Designing a binder against the chaperone LcrH/SycD

The surface that this binder covers is mostly helical, and it mixes greasy patches with charged and polar ones. It belongs to LcrH/SycD from Salmonella enterica, a chaperone of the type III secretion system. At one end, His11, Met14 and Phe17 lie along a target helix. In the middle, Leu23, Leu27 and Val31 lead to Pro34, Thr37, Leu38 and Tyr41. At the far end are Arg56, Leu57, Gln59, Leu60, Ile63 and Tyr64. Every structure and every binding outcome described here comes from computation; nothing was measured at the bench.

Target sequence: MKKDPTLQQAHDTMRFFRRGGSLRMLLDDDVTQPLNTLYRYAMQLMEVKEFAGAARLFQLLTIYDAWSFDYWFRLGECCQAQKHWGEAIYAYGRAAQIKIDAPQAPWAAAECYLACG

The binder is a minibinder of 94 residues, and two of its helices do most of the work. In the second helix, Leu26, Leu33, Val37, Ala40, Leu43 and Leu47 offer a greasy face to the target, while Glu46 and Glu50 form salt bridges with the target's Arg56. In the third helix, Ala65, Leu66 and Leu69 pack around the target's Pro34 and Leu38, and Asn72 and Thr76 reach Leu27. Each step below mutates the running best, which at first is the starting design.

Starting design: NKKKKKDDDDDDDDDDDDDEEEFEELLAAVQKLMEEVAEAKELAEELRKEAKKGGGEDSKEVEQALKELLKNAKDTADILKYIYNFILKLKKKQ

Co-folded model of the target and the binder:
Amino acid sequence: MKKDPTLQQAHDTMRFFRRGGSLRMLLDDDVTQPLNTLYRYAMQLMEVKEFAGAARLFQLLTIYDAWSFDYWFRLGECCQAQKHWGEAIYAYGRAAQIKIDAPQAPWAAAECYLACG
Amino acid sequence: NKKKKKDDDDDDDDDDDDDEEEFEELLAAVQKLMEEVAEAKELAEELRKEAKKGGGEDSKEVEQALKELLKNAKDTADILKYIYNFILKLKKKQ
């Protein structure tokens, strides 16, 4: 049985999550393989143009790892393919904040913004 | 400016107001995380049920992955509930 967390451990954990930490960093070694399995399946759904199903999987993945460029970018692609422009712009915006120097996400967000106009 | 009420050696009740606000912020942060975990649980369960209806080998692998994530989310929810109650106890003791 594990000992109860101290006040210091609880405080540090909460500050980490409040500052944008993700559930994956709490659960990292236990969930890596199932997250990878779902990512591969979601990519397969995209290949056969099942964008709605893939988007729901990527949405779940972004909750578990909110700092994954790939999860957010793929979610954006799925939303864009469905012409869900607002959701795509939001997802691409999250991806762009993770990789500030990579132009793919802001470029895709701009395309969506122009398309919805 | 921490000069307020330092001459009270045994009783610090008036000085607890700043600590109370910090505890409230921590409790709110834990509640936000508990809501995110609940969202993950609901979505994972919905996707798991859909994968189970599929019946193929890809569906079985996906269903198993979703079961693992669902178990993780349930365990995380328990940890967060424990932390929430722990912070409540500390807030009340001050």

Step 1 combines two mutations, glutamate 50 to phenylalanine and leucine 90 to arginine, and the result is predicted to bind far worse than the running best, which stays unchanged. Glu50 has a salt bridge with the target's Arg56, whereas Leu90, near the end of the third helix, has no steady partner. With both changed, the model no longer settles on a trustworthy pose. Phenylalanine cannot replace the lost negative charge beside Arg56, which may contribute, but the two mutations are not separated here.

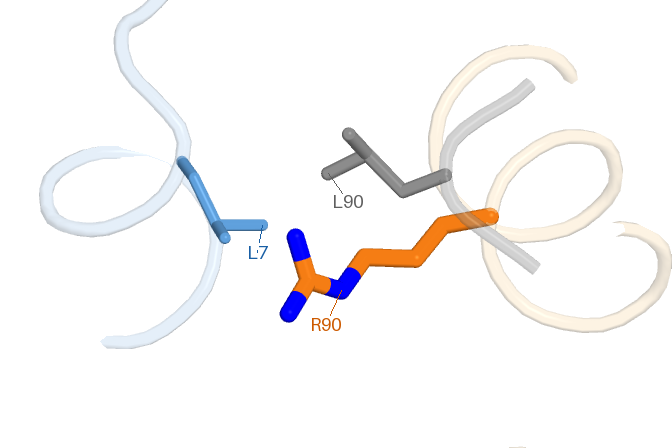
Close-up of leucine 90 to arginine, with the old side chain gray, the new one orange and the target's Leu7 blue. Only one of the repeated predictions is pictured each time, with dashes for its possible hydrogen bonds; a bond that most other predictions lack is treated as absent in the text.

Step 2 makes one mutation, alanine 65 to tyrosine, and the prediction is again far worse, so the starting design remains the running best. Ala65 sits in the third helix against the target's Pro34, Thr37 and Leu38. No reliable placement of the tyrosine variant emerges. The likely reason is size: a small side chain fits this close contact, and a large ring probably does not.

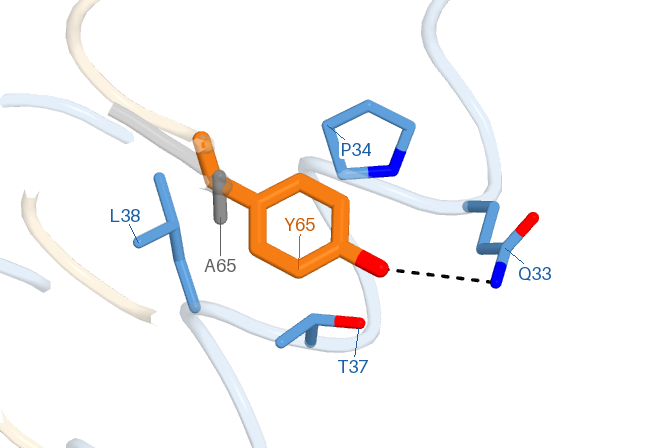
Close-up of alanine 65 to tyrosine, with the target's Gln33, Pro34, Thr37 and Leu38.

Step 3 takes isoleucine 83 to arginine, and this variant ranks better than the running best and replaces it. Ile83, in the third helix, makes only a marginal contact with the target's Ala10. Arg83 makes light contacts with Thr6, Gln9 and Thr13 instead. A polar side chain probably suits these polar neighbors better than a greasy one. Elsewhere, the binder's Phe23 now packs against Leu7 and its Ile87 against Ala10, while its Asp75 lies near the like-charged Asp29 of the target.

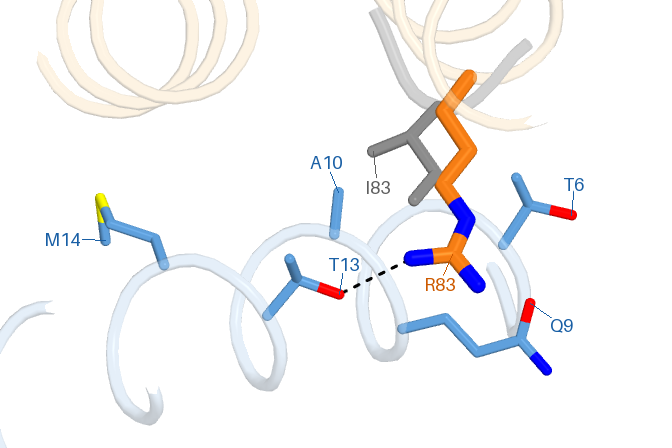
Close-up of isoleucine 83 to arginine, with the target's Thr6, Gln9, Ala10, Thr13 and Met14.

Step 4 pairs aspartate 18 to leucine with asparagine 72 to phenylalanine. The pair is predicted to be better, and both mutations are carried forward. Asp18, in a loop, has no steady target contact, but Leu18 packs against Met14. Asn72, in the third helix, hydrogen-bonds to the target's Asp29 and packs on Val31 and Tyr64; Phe72 gives up that hydrogen bond, keeps the packing and adds Leu23 and Leu27. More greasy surface against greasy residues plausibly helps at both places, though the step cannot say how much each contributes. The pose also shifts, and Glu22 of the binder exchanges its contact with His11 for a salt bridge with the target's Arg18.

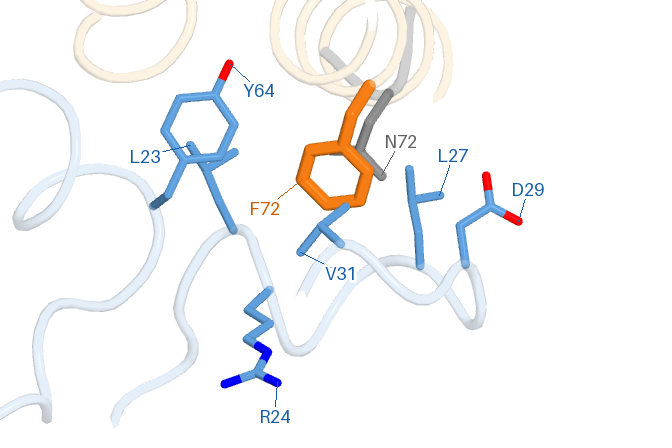
Close-up of asparagine 72 to phenylalanine, with the target's Leu23, Arg24, Leu27, Asp29, Val31 and Tyr64.

Step 5 joins leucine 69 to methionine with arginine 83 to leucine, and the outcome is far worse than the running best, which is kept. Met69 retains its packing on Pro34, Leu35 and Tyr64 and its backbone hydrogen bond to Tyr64, but loses Leu38. At position 83, the running best's arginine hydrogen-bonds to Thr13; the leucine packs on Thr13 and Phe17 instead. Contacts from the binder's Val30 to Phe17 and from its Phe72 to Leu23 disappear as well. Losing the polar group near Thr13 may matter, but the blame cannot be divided between the two mutations.

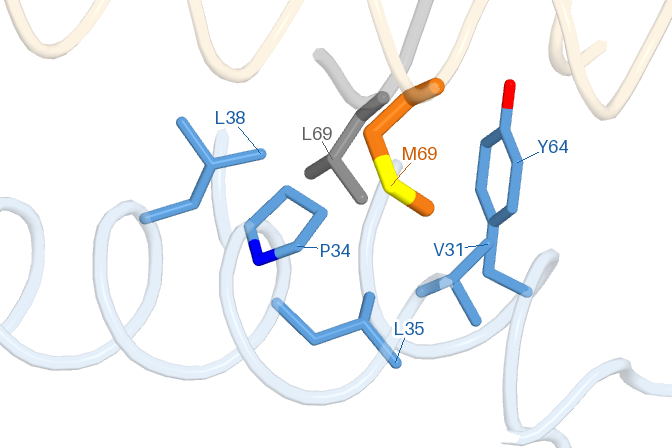
Close-up of leucine 69 to methionine, with the target's Val31, Pro34, Leu35, Leu38 and Tyr64.

Step 6 changes aspartate 75 to arginine and leaves the prediction about level with the running best, so it is not adopted. Asp75 has no steady target contact, while Arg75 forms a salt bridge with the target's Asp29. Opposite charges explain the new contact. In the same model Arg83 loses its hydrogen bond to Thr13, which may offset the gain.

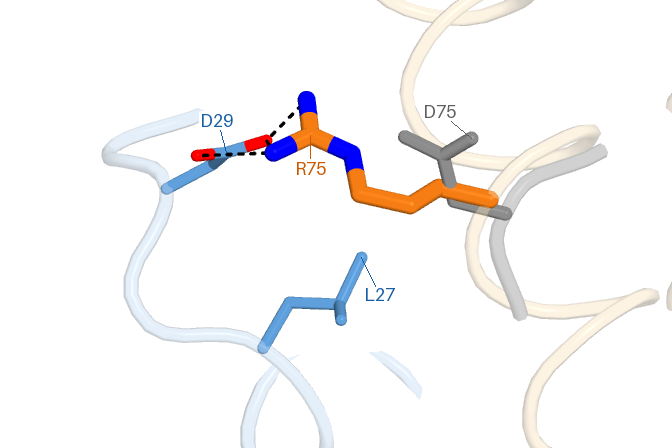
Close-up of aspartate 75 to arginine, with the target's Leu27 and Asp29.

Step 7 turns glycine 54 to arginine, with no real change in predicted binding, and the running best stands. Gly54, toward the end of the second helix, touches nothing steadily. Arg54 gains a hydrogen bond to the target's Tyr41, yet the backbone hydrogen bond from the binder's Asp16 to His11 is lost. One new polar contact at this edge seems to be worth little overall.

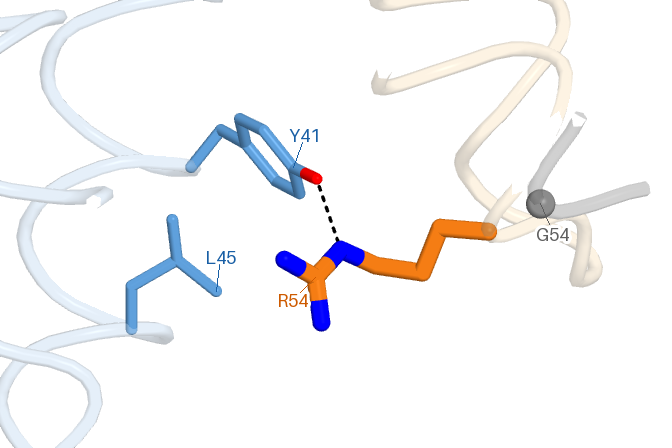
Close-up of glycine 54 to arginine, with the target's Tyr41 and Leu45.

Step 8 makes two mutations, leucine 70 to tyrosine and aspartate 75 to lysine, and the variant comes out on a par with the running best, which is retained. Residue 70 only grazes Tyr64, before and after. Lys75 gains a salt bridge with Asp29 and packs on Leu27, much as its positive charge would suggest. The binder's Leu33, however, loses its packing on Leu23. Again, a new charge pair brings no overall gain.

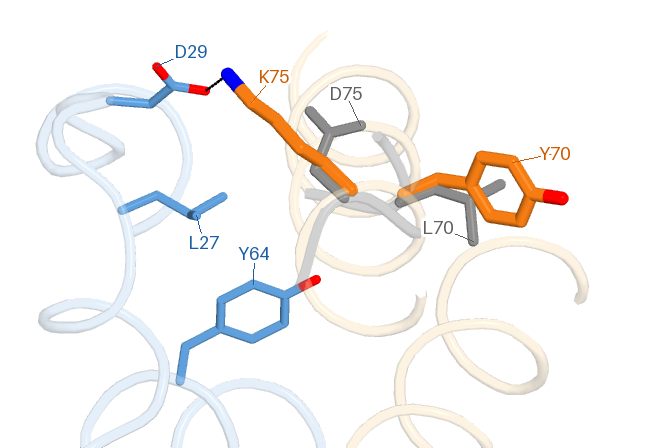
Close-up of leucine 70 to tyrosine and aspartate 75 to lysine, with the target's Leu27, Asp29 and Tyr64.

Step 9 brings together glutamate 39 to methionine and leucine 47 to tyrosine, and the prediction falls far below the running best, which does not change. Both residues lie in the second helix. Met39 still packs on Ile63, as Glu39 did. Leu47 packs on Arg56 and Leu57; Tyr47 keeps Leu57 but trades Arg56 for Tyr41. The pose shifts, and binder residues Leu26, Val30 and Val37 lose contacts with Thr13, Phe17 and Leu23 respectively. The bulkier tyrosine may force that shift, but this step does not isolate it from the methionine.

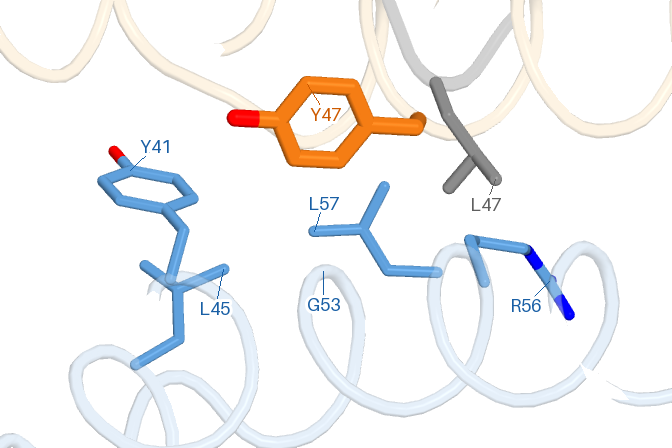
Close-up of leucine 47 to tyrosine, with the old binder laid onto the new pose and the target's Tyr41, Leu45, Gly53, Arg56 and Leu57.

Step 10 replaces leucine 80 with lysine, a far worse variant by prediction, and the running best is left alone. Neither side chain makes a steady contact with the target. What changes is nearby: the binder's Phe72 loses its packing on Leu23 and Tyr64 and picks up Asp30. Those losses fit the direction of the result, but the contacts do not explain why so large a drop follows from this position.

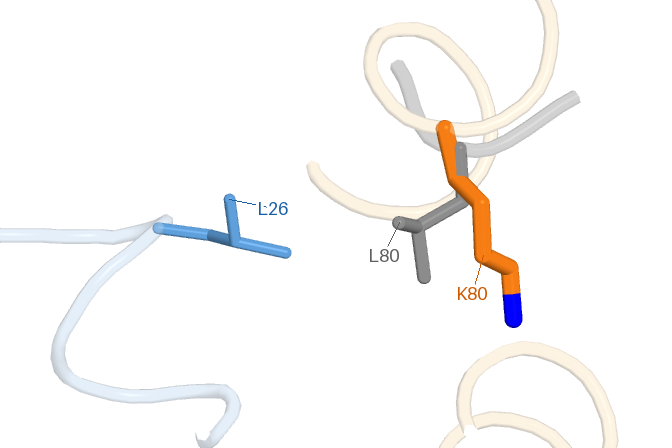
Close-up of leucine 80 to lysine, with the target's Leu26.

Step 11 tests alanine 40 to tryptophan, and the outcome is far worse, so alanine stays in the running best. Ala40 packs on the target's Ile63 and Tyr64. Trp40 keeps both, adds Leu60 and even hydrogen-bonds to Leu60's backbone. Yet the binder's Leu69 loses both its packing on Tyr64 and its backbone hydrogen bond to it. The large ring system probably gains its own contacts at the expense of its neighbors'.

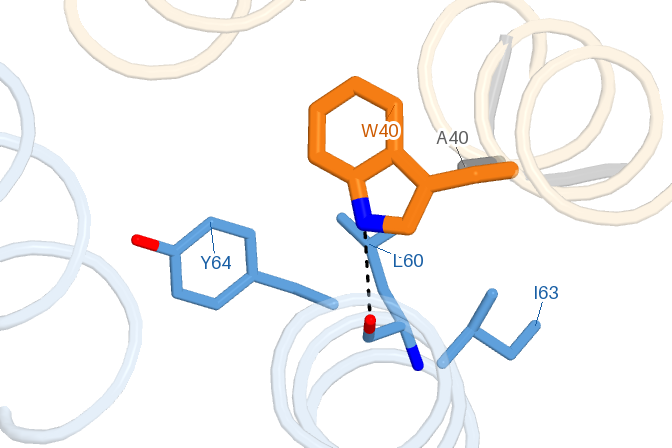
Close-up of alanine 40 to tryptophan, with the target's Leu60, Ile63 and Tyr64.

Step 12 trims threonine 76 to alanine, and this one is predicted to be better, becoming the running best. Thr76, in the third helix, packs on Leu23; Ala76 only brushes Leu23, Leu26 and Leu27. Around it, Phe72 adds contacts with Arg24 and Asp29, and Leu33 moves its packing from Leu23 to Phe16. The binder also loses two polar contacts, Asp16 to His11 and Glu22 to Arg18. A smaller, nonpolar side chain probably sits more easily among these leucines.

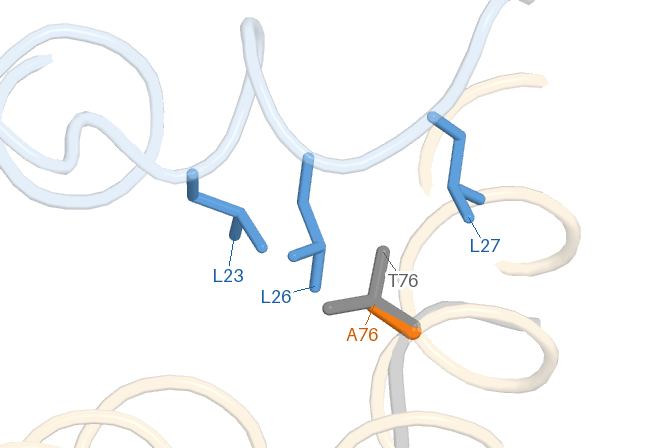
Close-up of threonine 76 to alanine, with the target's Leu23, Leu26 and Leu27.

Step 13 couples valine 37 to alanine with glutamate 68 to isoleucine, and the pair is roughly equal to the running best, which holds its place. Val37 packs on Leu23, a contact that Ala37 nearly loses. Residue 68 packs on Pro34 either way. Ala40 gains Tyr64, while contacts from Ile87 to Thr13 and from Leu90 to Thr6 vanish. Small gains and losses may cancel, but the two mutations cannot be judged separately.

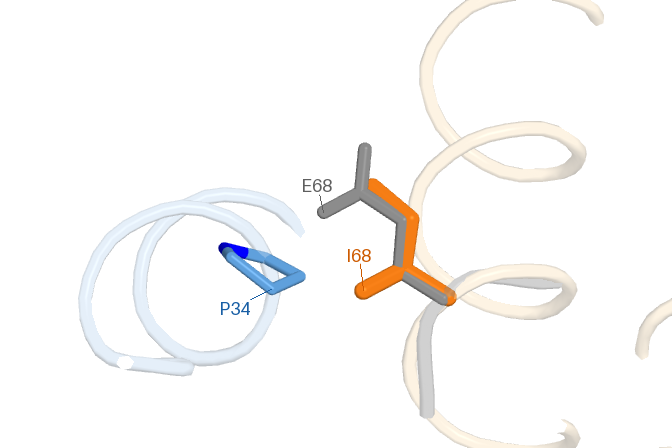
Close-up of glutamate 68 to isoleucine, with the target's Pro34.

Step 14 returns to glycine 54 to arginine, now in the newer background, and once more the prediction barely moves from the running best, which is kept. Arg54 again hydrogen-bonds to Tyr41, where glycine has no steady contact. This time no other contact is lost, so an offsetting loss is not needed to explain the flat result; the hydrogen bond itself may simply add little.

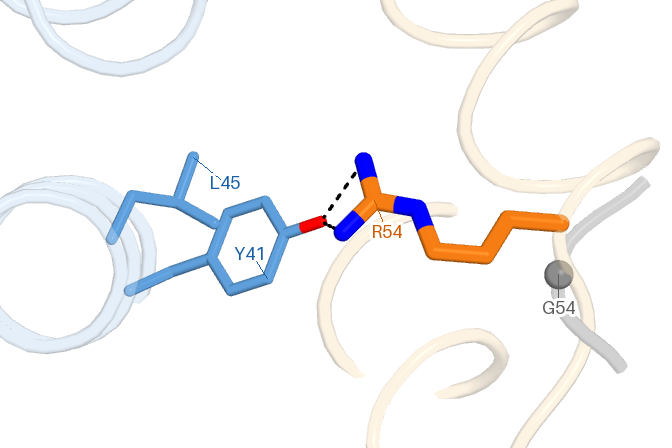
Close-up of glycine 54 to arginine in the newer background, with the target's Tyr41 and Leu45.

Step 15 combines alanine 51 to valine and phenylalanine 86 to isoleucine, and it neither helps nor hurts appreciably, leaving the running best in place. Val51 grazes Tyr41, which Ala51 does not steadily touch. Phe86 and Ile86 both pack on Thr6 and Gln9. Since one greasy side chain replaces another with the same partners, a similar result is reasonable.

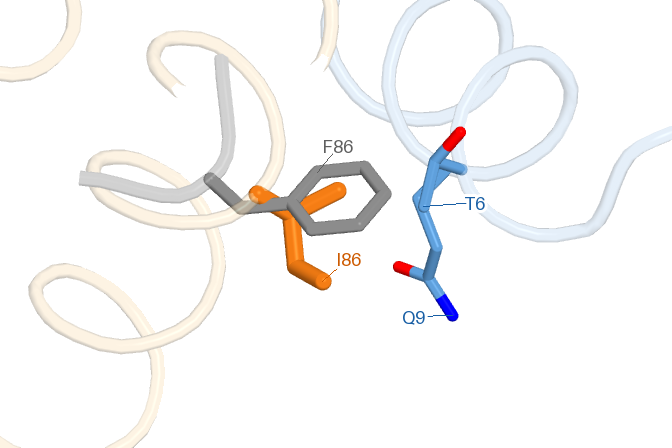
Close-up of phenylalanine 86 to isoleucine, with the target's Thr6 and Gln9.

Step 16 makes alanine 51 to valine alone, and this too is about equal to the running best, which continues unchanged. The only difference at this site is the same light touch on Tyr41. So slight a contact would not be expected to shift the prediction much.

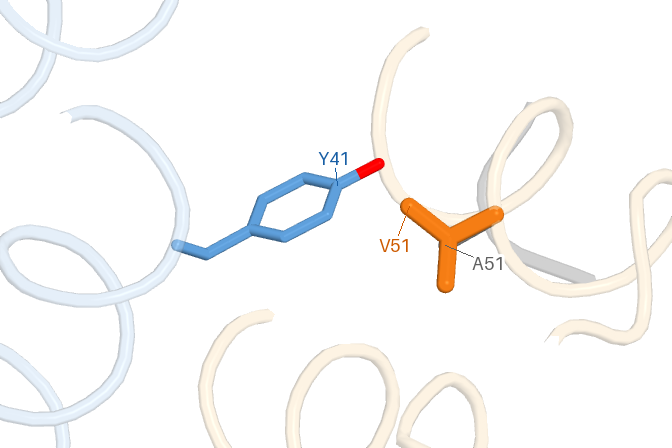
Close-up of alanine 51 to valine, with the target's Tyr41.

Step 17 unites leucine 18 to glutamate and alanine 40 to isoleucine, and the prediction is far worse, so neither is adopted. Leu18 packs on Met14, but Glu18 finds no steady partner, as might be expected of a charged group beside a greasy one. Ile40 keeps Ile63 and adds Leu60 and Tyr64, while its neighbors Glu39 and Ala44 lose Ile63 and Leu60, and Val30 loses Phe17. Either mutation could be responsible, or both.

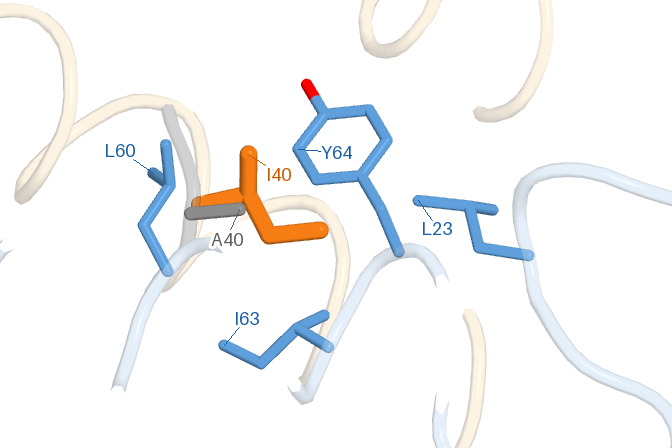
Close-up of alanine 40 to isoleucine, with the target's Leu23, Leu60, Ile63 and Tyr64.

The overall best is therefore the design from step 12, which carries leucine 18, phenylalanine 72, alanine 76 and arginine 83. It is predicted to bind far better than the starting design, and its modelled interface is confident.

Final design: NKKKKKDDDDDDDDDDDLDEEEFEELLAAVQKLMEEVAEAKELAEELRKEAKKGGGEDSKEVEQALKELLKFAKDAADILKYRYNFILKLKKKQ

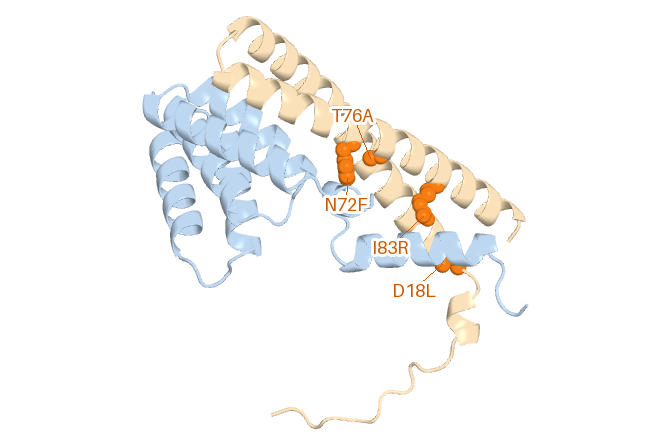
The whole final complex, with the target pale blue, the binder pale orange and the side chains that differ from the starting design shown as orange spheres.

What does this target want from a binder? The predictions favor a greasy core: Leu26, Val30 and Leu33 of the binder against Phe17, Leu43 and Leu47 near Leu57 and Leu60, and Leu66 and Leu69 around Pro34 and Leu38. They favor a broad aromatic ring at position 72, over Leu23, Leu27, Val31 and Tyr64, and a greasy residue at 18 beside Met14, although the mutations at these two positions were never tested apart.

Small side chains are favored where the helices run close. Alanine does better than threonine at 76 and far better than tyrosine at 65 or tryptophan at 40; isoleucine at 40 also accompanies a large drop, but together with a change at 18. Leucine is strongly preferred to lysine at 80, for reasons the contacts leave unclear.

Charge and polarity matter in particular places. Arginine at 83 suits the polar patch of Thr6, Gln9 and Thr13 better than isoleucine. Glutamates at 46 and 50 match the target's Arg56, and the loss of Glu50 coincides with a collapse of the model, though alongside a second mutation. Added contacts are not enough by themselves: new polar partners for residues 54 and 75 leave the prediction level. The things to avoid are bulk at the tight alanine positions and, more tentatively, changes to Leu47, Leu69 or Glu50, each of which was altered only in company.